# Mutational analysis of a minibinder against an RPN2_C domain-containing protein

The target was an RPN2_C domain-containing protein from Rhabditida, possibly a single domain of it. Its site was largely helical, mixing aliphatic side chains with lysines and arginines.

Target sequence: MRDCLYQDDAVTGEAAGLAMGLVMVGGMQTEAYQEMVQYVCDTQHDKIQRGLRTGIALLAYGQQEEAEKLIAPLLEHKSNSVLRSTAVCMLAMAYAGSGKADVVRRLLAKVAADPNQDVKRFAVIAIGFVLSKLVYFQ

Starting binder: GPLSPEEEAEIREALEGEDEEAEEAVEELIELIAEADERARAGSEEPLDLSGAAGAAARLMRPGISPEQMDRRANLFIRLMQLIYEYADQ

Modelled complex:
């Protein structure tokens, strides 16, 4: 999977990024996280970036407060909206189905005021995930 | 309902030109605002069930809307969620 990611082919790289996240879902593996975050910053392909964003978020699945040390630096990133949107997706996965009002309020107060359209859109989706009781495949 | 005339006008303006599906999603969120208000005024300590807001989010953010619609709908959803919590915390 890693070799496909580094070929920098848009279609293959998107699938590899997503597949790495699915293989490691909820695992919080620091080395994989660091590699994926670095490449999401470095890639020039929007599809690879999309796959990596989802894959990074899946690493945090179900981990709630345990994911916060990984989320916080990305959520507070001043200049890179890709990292902020990734952090929002991580919040969605980490707290999926939890219904935690403090997480929803954080998404509303911090992320919803973000000037970047993608961060705003992901914030709405993230709130939906946190509040959803249907967070499993149907 | 519990909305002020100013809040009602804000929501009505934000819905100008939107389709029926968006209006229905917003009505569901307004119902949650009303429930939040009722529980707060009654002194209820039970958590408000907000799972219905997930469905509203999904309908408002559906694939195929224009980027401009998506931005307006995101702002509207965010504003309605803020109102839910403001009424819940009164």
């Amino acid at each position: 999977m890693r070799d496909c990611l580094y070929q920098d082919d848009a279609v293959t790289g998107e699938a590899a990024g997503l597949a790495m996240g699915l293989v490691m879902v909820g695992g919080m593996q620091t080395e994989a996280y660091q590699e994926m975050v670095q490449y999401v910053c470095d890639t020039q392909h929007d599809k690879i970036q999309r796959g990596l964003r989802t894959g990074i978020a899946l690493l945090a699945y179900g981990q709630q407060e345990e994911a916060e040390k990984l989320i916080a630096p990305l959520l507070e990133h001043k200049s890179n909206s890709v990292l902020r949107s990734t952090a929002v997706c991580m919040l969605a996965m980490a707290y999926a189905g939890s219904g935690k009002a403090d997480v929803v309020r954080r998404l509303l107060a911090k992320v919803a005021a973000d000037p970047n359209q993608d961060v705003k859109r992901f914030a709405v989706i993230a709130i939906g995930f946190v509040l959803s009781k249907l967070v499993y495949f149907q | 309902g519990p909305l002020s005339p100013e809040e009602e006008a804000e929501i009505r303006e934000a819905l100008e030109g939107e389709d029926e599906e968006a209006e229905e999603a917003v009505e569901e969120l307004i119902e949650l605002i009303a429930e939040a208000d009722e529980r707060a005024r009654a002194g209820s300590e039970e958590p408000l069930d907000l799972s219905g807001a997930a469905g509203a989010a999904a309908r408002l953010m559906r694939p195929g809307i224009s980027p401009e619609q998506m931005d307006r709908r995101a702002n509207l959803f965010i504003r309605l969620m803020q109102l839910i919590y403001e009424y819940a915390d009164q």

The 90-residue binder met the site mainly through helices 3 and 4. All mutations were in the binder, and all residues numbered above 100 belong to the target. Each mutant was made from, and compared with, the best design so far, termed the baseline. All structures and binding effects were computed, not measured.

## 1. Positions 50 and 82

The first mutant combined L to N at position 50, a loop residue resting on target L131, with Q to R at position 82, which grazed L108 from helix 4. It produced far looser predicted binding, with no reliable placement on the target. A polar amide may have replaced leucine poorly, although the arginine could also have been responsible.

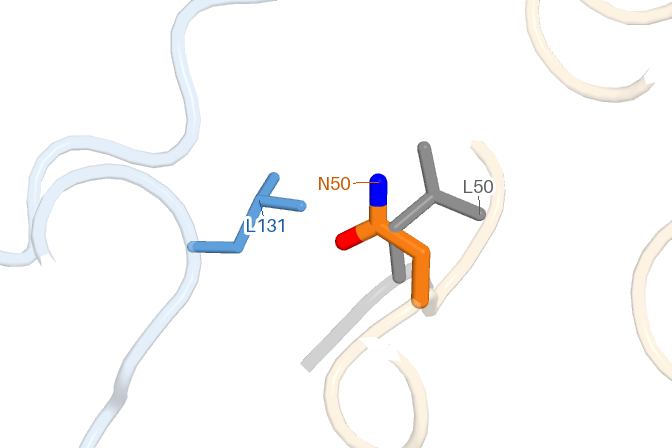
L to N at position 50, overlaid on the baseline pose near L131, with the old side chain gray, the new orange and target residues blue. The close-ups each come from a single predicted structure, whose polar contacts are dashed; a bond that most other predictions lack is treated as absent in the text.

## 2. Positions 54, 70 and 74

A to E at position 54, where helix 3 met target G128 and S132, accompanied M to V at position 70 and A to I at position 74. In helix 4, M70 had leaned on R121 and A74 had brushed V124. Predicted binding was much worse than the baseline's, and no dependable complex emerged. Glutamate may have been too large for the close approach to G128.

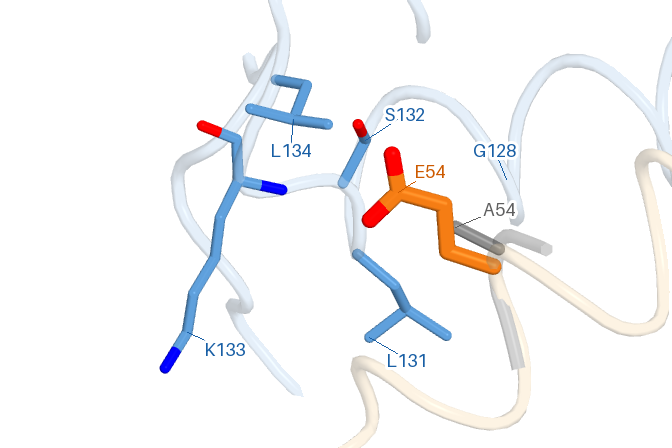
A to E at position 54, overlaid on the baseline pose near target G128 and S132.

## 3. Positions 27 and 85

E to R at position 27, a helix 2 site without steady target contact, was paired with Y to F at position 85, whose ring lay against A101, V104, R105 and L108 from helix 4. Modelled binding worsened sharply. With no trustworthy pose, neither the charge reversal nor the missing hydroxyl could be singled out.

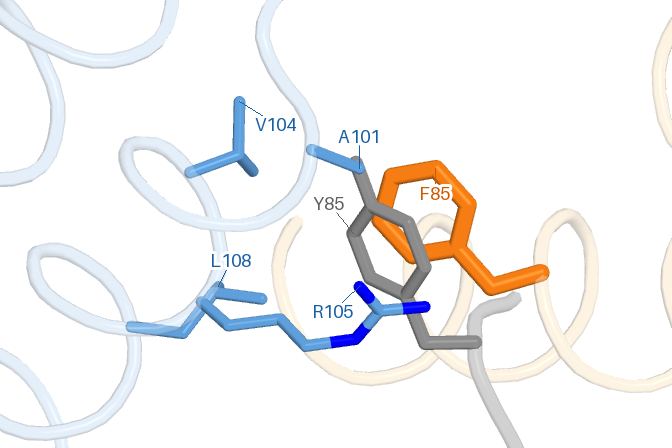
Y to F at position 85, with target A101, V104, R105 and L108.

## 4. Positions 53 and 89

A to F at position 53, lightly touching target L131, came with D to Q at position 89, which had formed a salt bridge with R105. The pair seemed to hurt predicted binding severely and left the pose uncertain. Crowding by the ring and loss of the charge pair were both plausible causes.

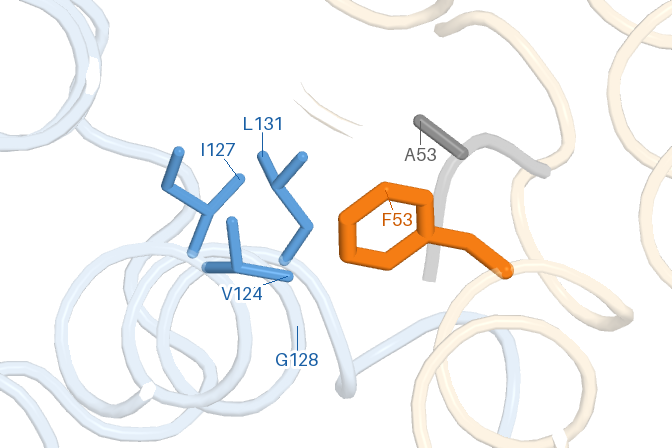
A to F at position 53, with target V124, I127, G128 and L131.

## 5. Positions 54, 70 and 85

This mutant carried A to G at position 54, beside target G128 and S132; M to A at position 70, against R121; and Y to F at position 85, on the patch around V104. By prediction it probably bound more strongly, and it became the baseline.

G54 only skimmed G128 and L131, A70 still met R121, and F85 retained V104, R105 and L108, while binder N75 lost its hydrogen bond to K120. Smaller side chains may have let the helices settle better, though no single mutation could be credited.

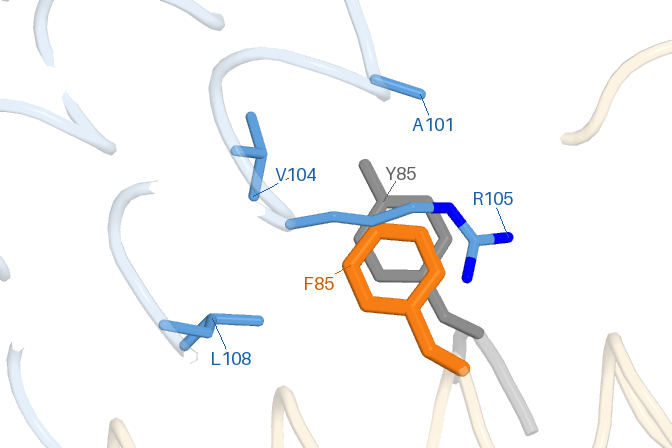
Y to F at position 85, with target A101, V104, R105 and L108.

## 6. Positions 54 and 85

Introducing G to A at position 54, near target G128 and L131, and F to L at position 85, against V104, R105 and L108, gave a steep decline in computed binding. A54 fitted against G128, L131 and S132, but L85 scarcely reached its partners. Leucine probably lacked the ring's reach and broad face.

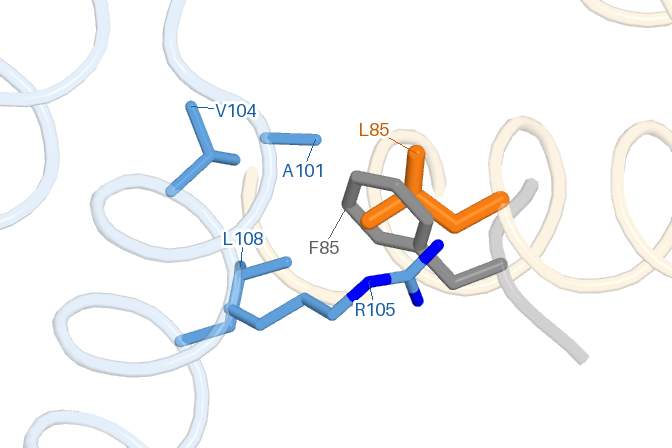
F to L at position 85, with target V104, R105 and L108.

## 7. Positions 77 and 89

F to V at position 77, seated on target V124 and I127, joined D to Y at position 89, the partner of R105. These helix 4 mutations produced much looser predicted binding and no credible pose. Shrinking a hydrophobic contact while removing a salt bridge may have loosened two anchors at once.

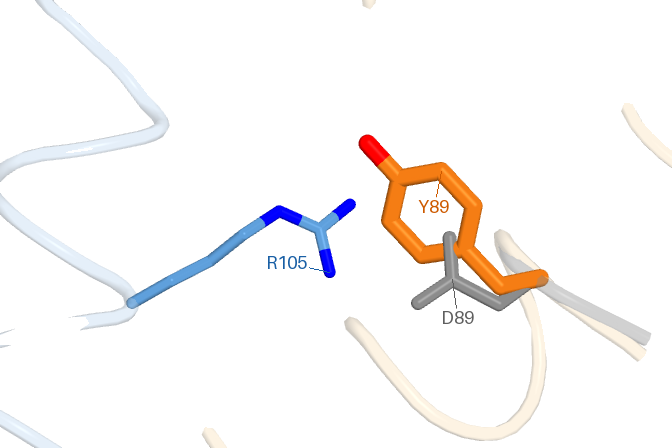
D to Y at position 89, overlaid on the baseline pose near target R105.

## 8. Positions 74 and 85

A to G at position 74, which grazed target R121 and V124, accompanied F to H at position 85, against V104, R105 and L108. Modelled binding was far worse than the baseline's, and the complex was unresolved. Glycine may have destabilized helix 4, and the more polar histidine may have suited the aliphatic patch poorly.

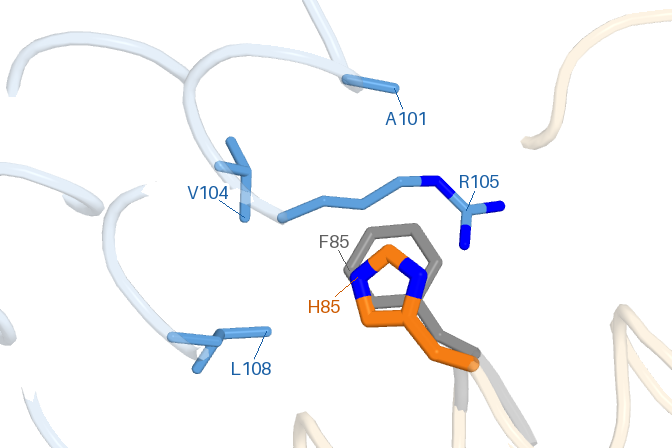
F to H at position 85, overlaid on the baseline pose near target V104, R105 and L108.

## 9. Positions 44 and 48

S to V at position 44 and L to M at position 48 altered loop residues that had no persistent target contact. Predicted binding improved, and both mutations entered the baseline. Neither new residue engaged the target, so the contacts did not explain the gain.

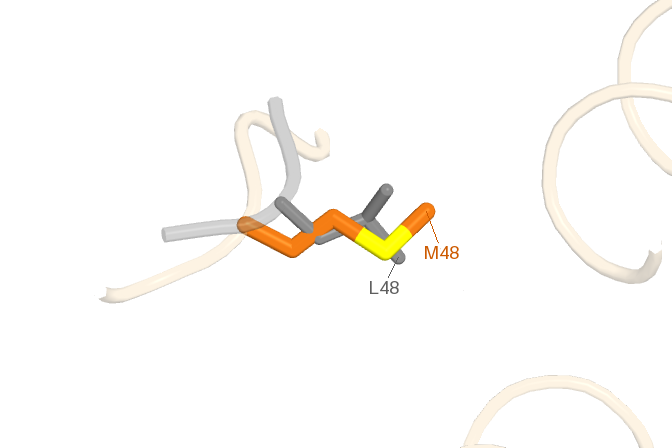
L to M at position 48, with no target residue near enough to draw.

## 10. Positions 27 and 78

E to R at position 27, off the interface, was combined with I to L at position 78, which contacted target A112, K120 and V124 from helix 4. This seemed to hurt computed binding greatly.

L78 turned to L108, V111 and A112. Binder D71 moved its salt bridge from R121 to K120, N75 regained its hydrogen bond to K120, and M61 and A74 lost R121. Either this rearrangement or the charge reversal could have been costly.

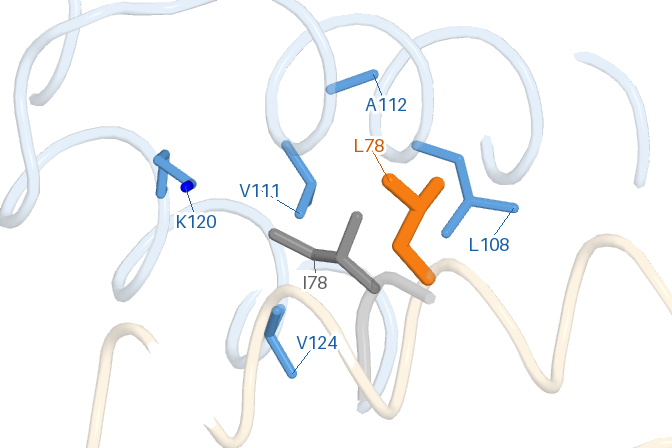
I to L at position 78, with target L108, V111, A112, K120 and V124.

## 11. Positions 27 and 74

E to R at position 27, outside the site, came with A to I at position 74, then resting on target R121. The mutant was predicted to bind much less strongly. I74 kept that contact and binder I78 gained V111, but D71 lost its salt bridge to R121. The branched side chain may have displaced the helix, or R27 may have been unfavorable toward a basic target site.

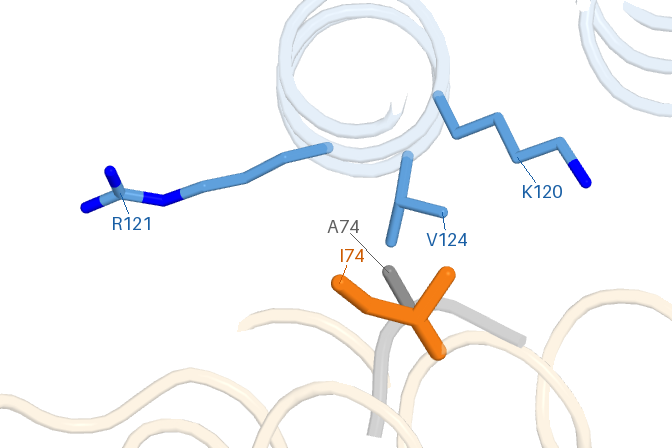
A to I at position 74, with target K120, R121 and V124.

## 12. Positions 50 and 85

Introducing L to K at position 50, on target L131, and F to M at position 85, on A101, V104, R105 and L108, brought a decline in predicted binding. K50 still lay against L131, presumably through its aliphatic stem, and M85 kept all but R105. Binder M81 gained L131 and Q82 gained L108. Preserved nonpolar contact may have limited the damage.

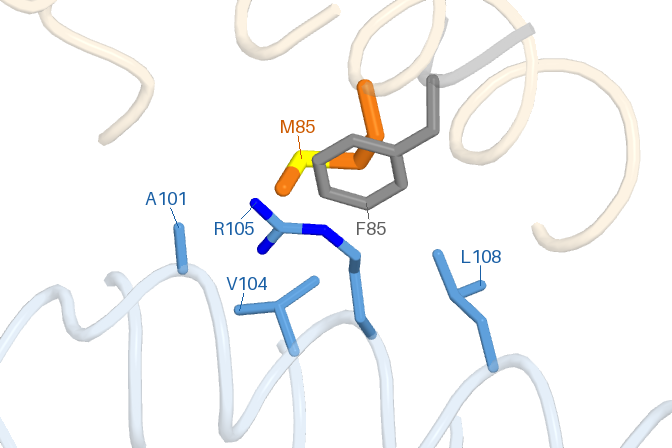
F to M at position 85, with target A101, V104, R105 and L108.

## 13. Positions 27, 74 and 87

A to I at position 74, against target R121, joined E to R at position 27 and Y to R at position 87, neither in steady contact. Together they produced far looser modelled binding.

Both arginines stayed off the target, while I74 met K120, R121 and V124. Binder I78 exchanged K120 and V124 for V111, and D71 lost its bridge to R121, suggesting that I74 competed with its neighbors for space. Its effect could not be separated from that of R27.

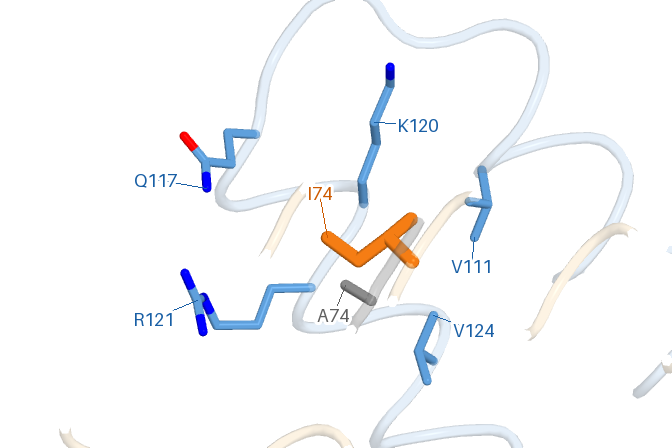
A to I at position 74, with target V111, K120, R121 and V124.

## 14. Positions 61 and 74

M to L at position 61, which reached target R121 and V124 from helix 3, accompanied A to M at position 74, also against R121. Predicted binding was much worse than the baseline's, with no reliable pose. Lost reach at 61 or added bulk at 74 may have spoiled the fit.

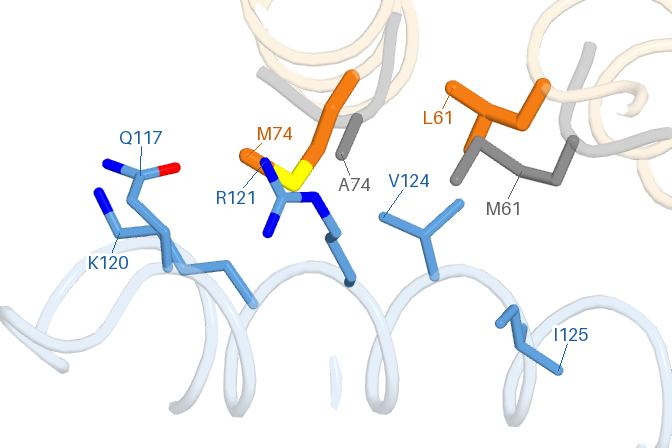
A to M at position 74 and M to L at position 61, with target R121, V124 and I125.

## 15. Positions 65, 85 and 86

F to L at position 85, on target A101, V104, R105 and L108, came with I to L at position 65, in a loop, and E to D at position 86, neither in lasting contact. Computed binding worsened greatly. L65 and D86 remained uninvolved, and L85 kept only R105, although binder M81 gained V104. As in mutant 6, leucine appeared unable to cover the patch.

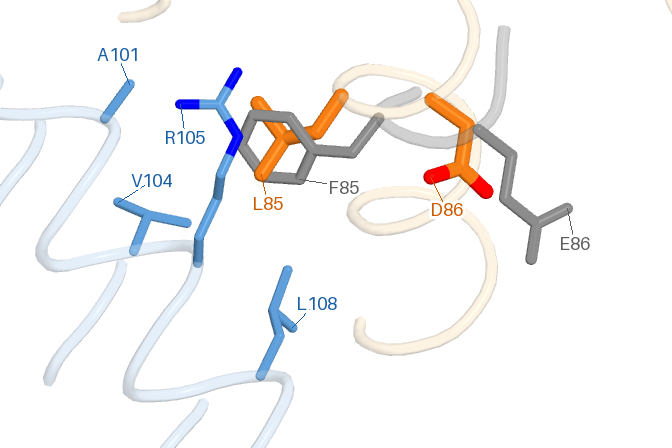
F to L at position 85 and E to D at position 86, with target A101, V104, R105 and L108.

## 16. Positions 78 and 87

I to L at position 78, against target A112, K120 and V124, was paired with Y to R at position 87, off the interface. The pair seemed to help predicted binding and was carried forward.

L78 settled on L108, V111 and A112, while R87 made no steady contact. Binder A57 gained V124, A74 lost its packing against R121, D71 switched its bridge from R121 to K120, and N75 hydrogen-bonded to K120. Mutant 10 had rearranged similarly, so its decline may have stemmed from R27, although a benefit from R87 could not be excluded.

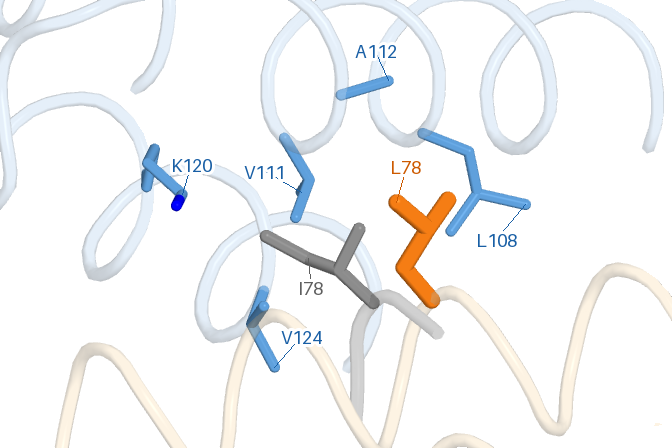
I to L at position 78, with target L108, V111, A112, K120 and V124.

## 17. Positions 51, 75 and 78

This mutant carried S to W at position 51, beside target K133; N to K at position 75, hydrogen-bonded to K120; and L to V at position 78, on L108, V111 and A112. It was expected to bind far less strongly and could not be placed with confidence. Repulsion between K75 and K120, tryptophan's bulk and valine's short reach were all possible causes.

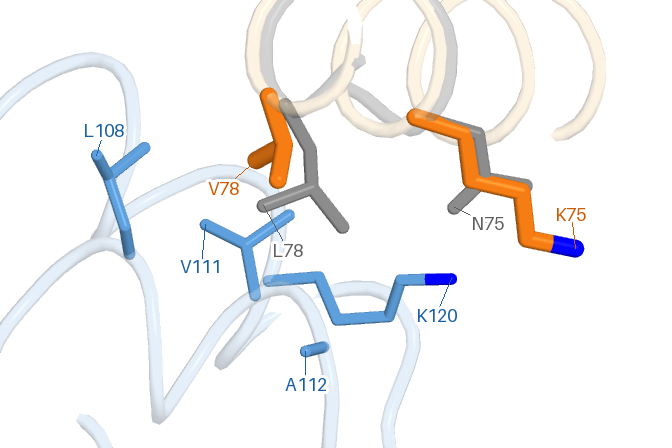
L to V at position 78 and N to K at position 75, overlaid on the baseline pose near target L108, V111, A112 and K120.

## 18. Positions 74 and 77

Introducing A to F at position 74, which brushed target V111, K120 and V124, and F to M at position 77, on L108, V124 and I127, gave a large decline in predicted binding. No dependable pose emerged. A ring at 74 may have wedged the helices apart, while methionine may have covered less surface than F77.

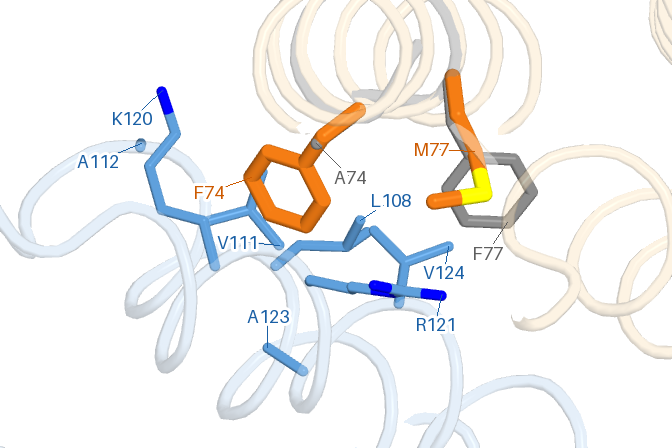
A to F at position 74 and F to M at position 77, overlaid on the baseline pose near target L108, V111, K120 and V124.

## The best design and the target's preferences

Mutant 16 was the best design, with a confidently modelled interface and far better predicted binding than the start. It had accumulated V44, M48, G54, A70, L78, F85 and R87.

Final sequence: GPLSPEEEAEIREALEGEDEEAEEAVEELIELIAEADERARAGVEEPMDLSGAGGAAARLMRPGISPEQADRRANLFLRLMQLIFERADQ

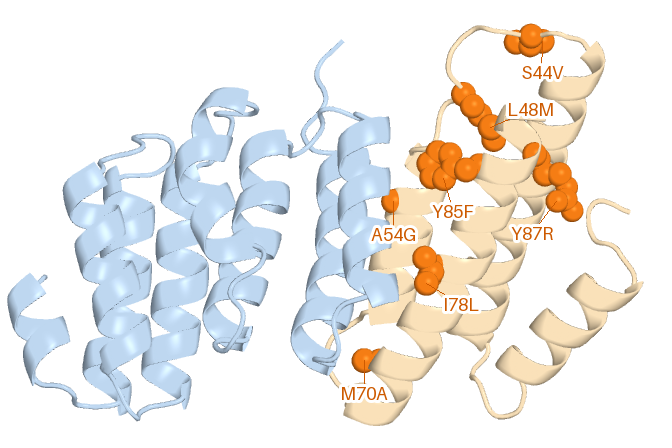
The final complex, with the target pale blue, the binder pale orange and side chains differing from the start as orange spheres.

Because every mutant combined several mutations, preferences at single positions remained inferences. The predictions favored a hydrophobic face on binder helix 4: F77 against target L108, V124 and I127; L78 against L108, V111 and A112; M81 against L108; and a phenyl ring at 85 across V104, R105 and L108. Binder L50, A57 and M61 extended this nonpolar surface to L131, V124 and I125, with S51 beside K133. The target's basic residues were matched by acidic or polar partners, D71 and N75 at K120 and D89 at R105.

The predictions also favored small residues where the helices approached the target: glycine at 54 and alanine at 70 and 74. They disfavored mutants that replaced A74 with glycine or anything bulkier, removed the ring at 77 or the acid at 89, placed leucine, histidine or methionine at 85, or carried arginine at 27.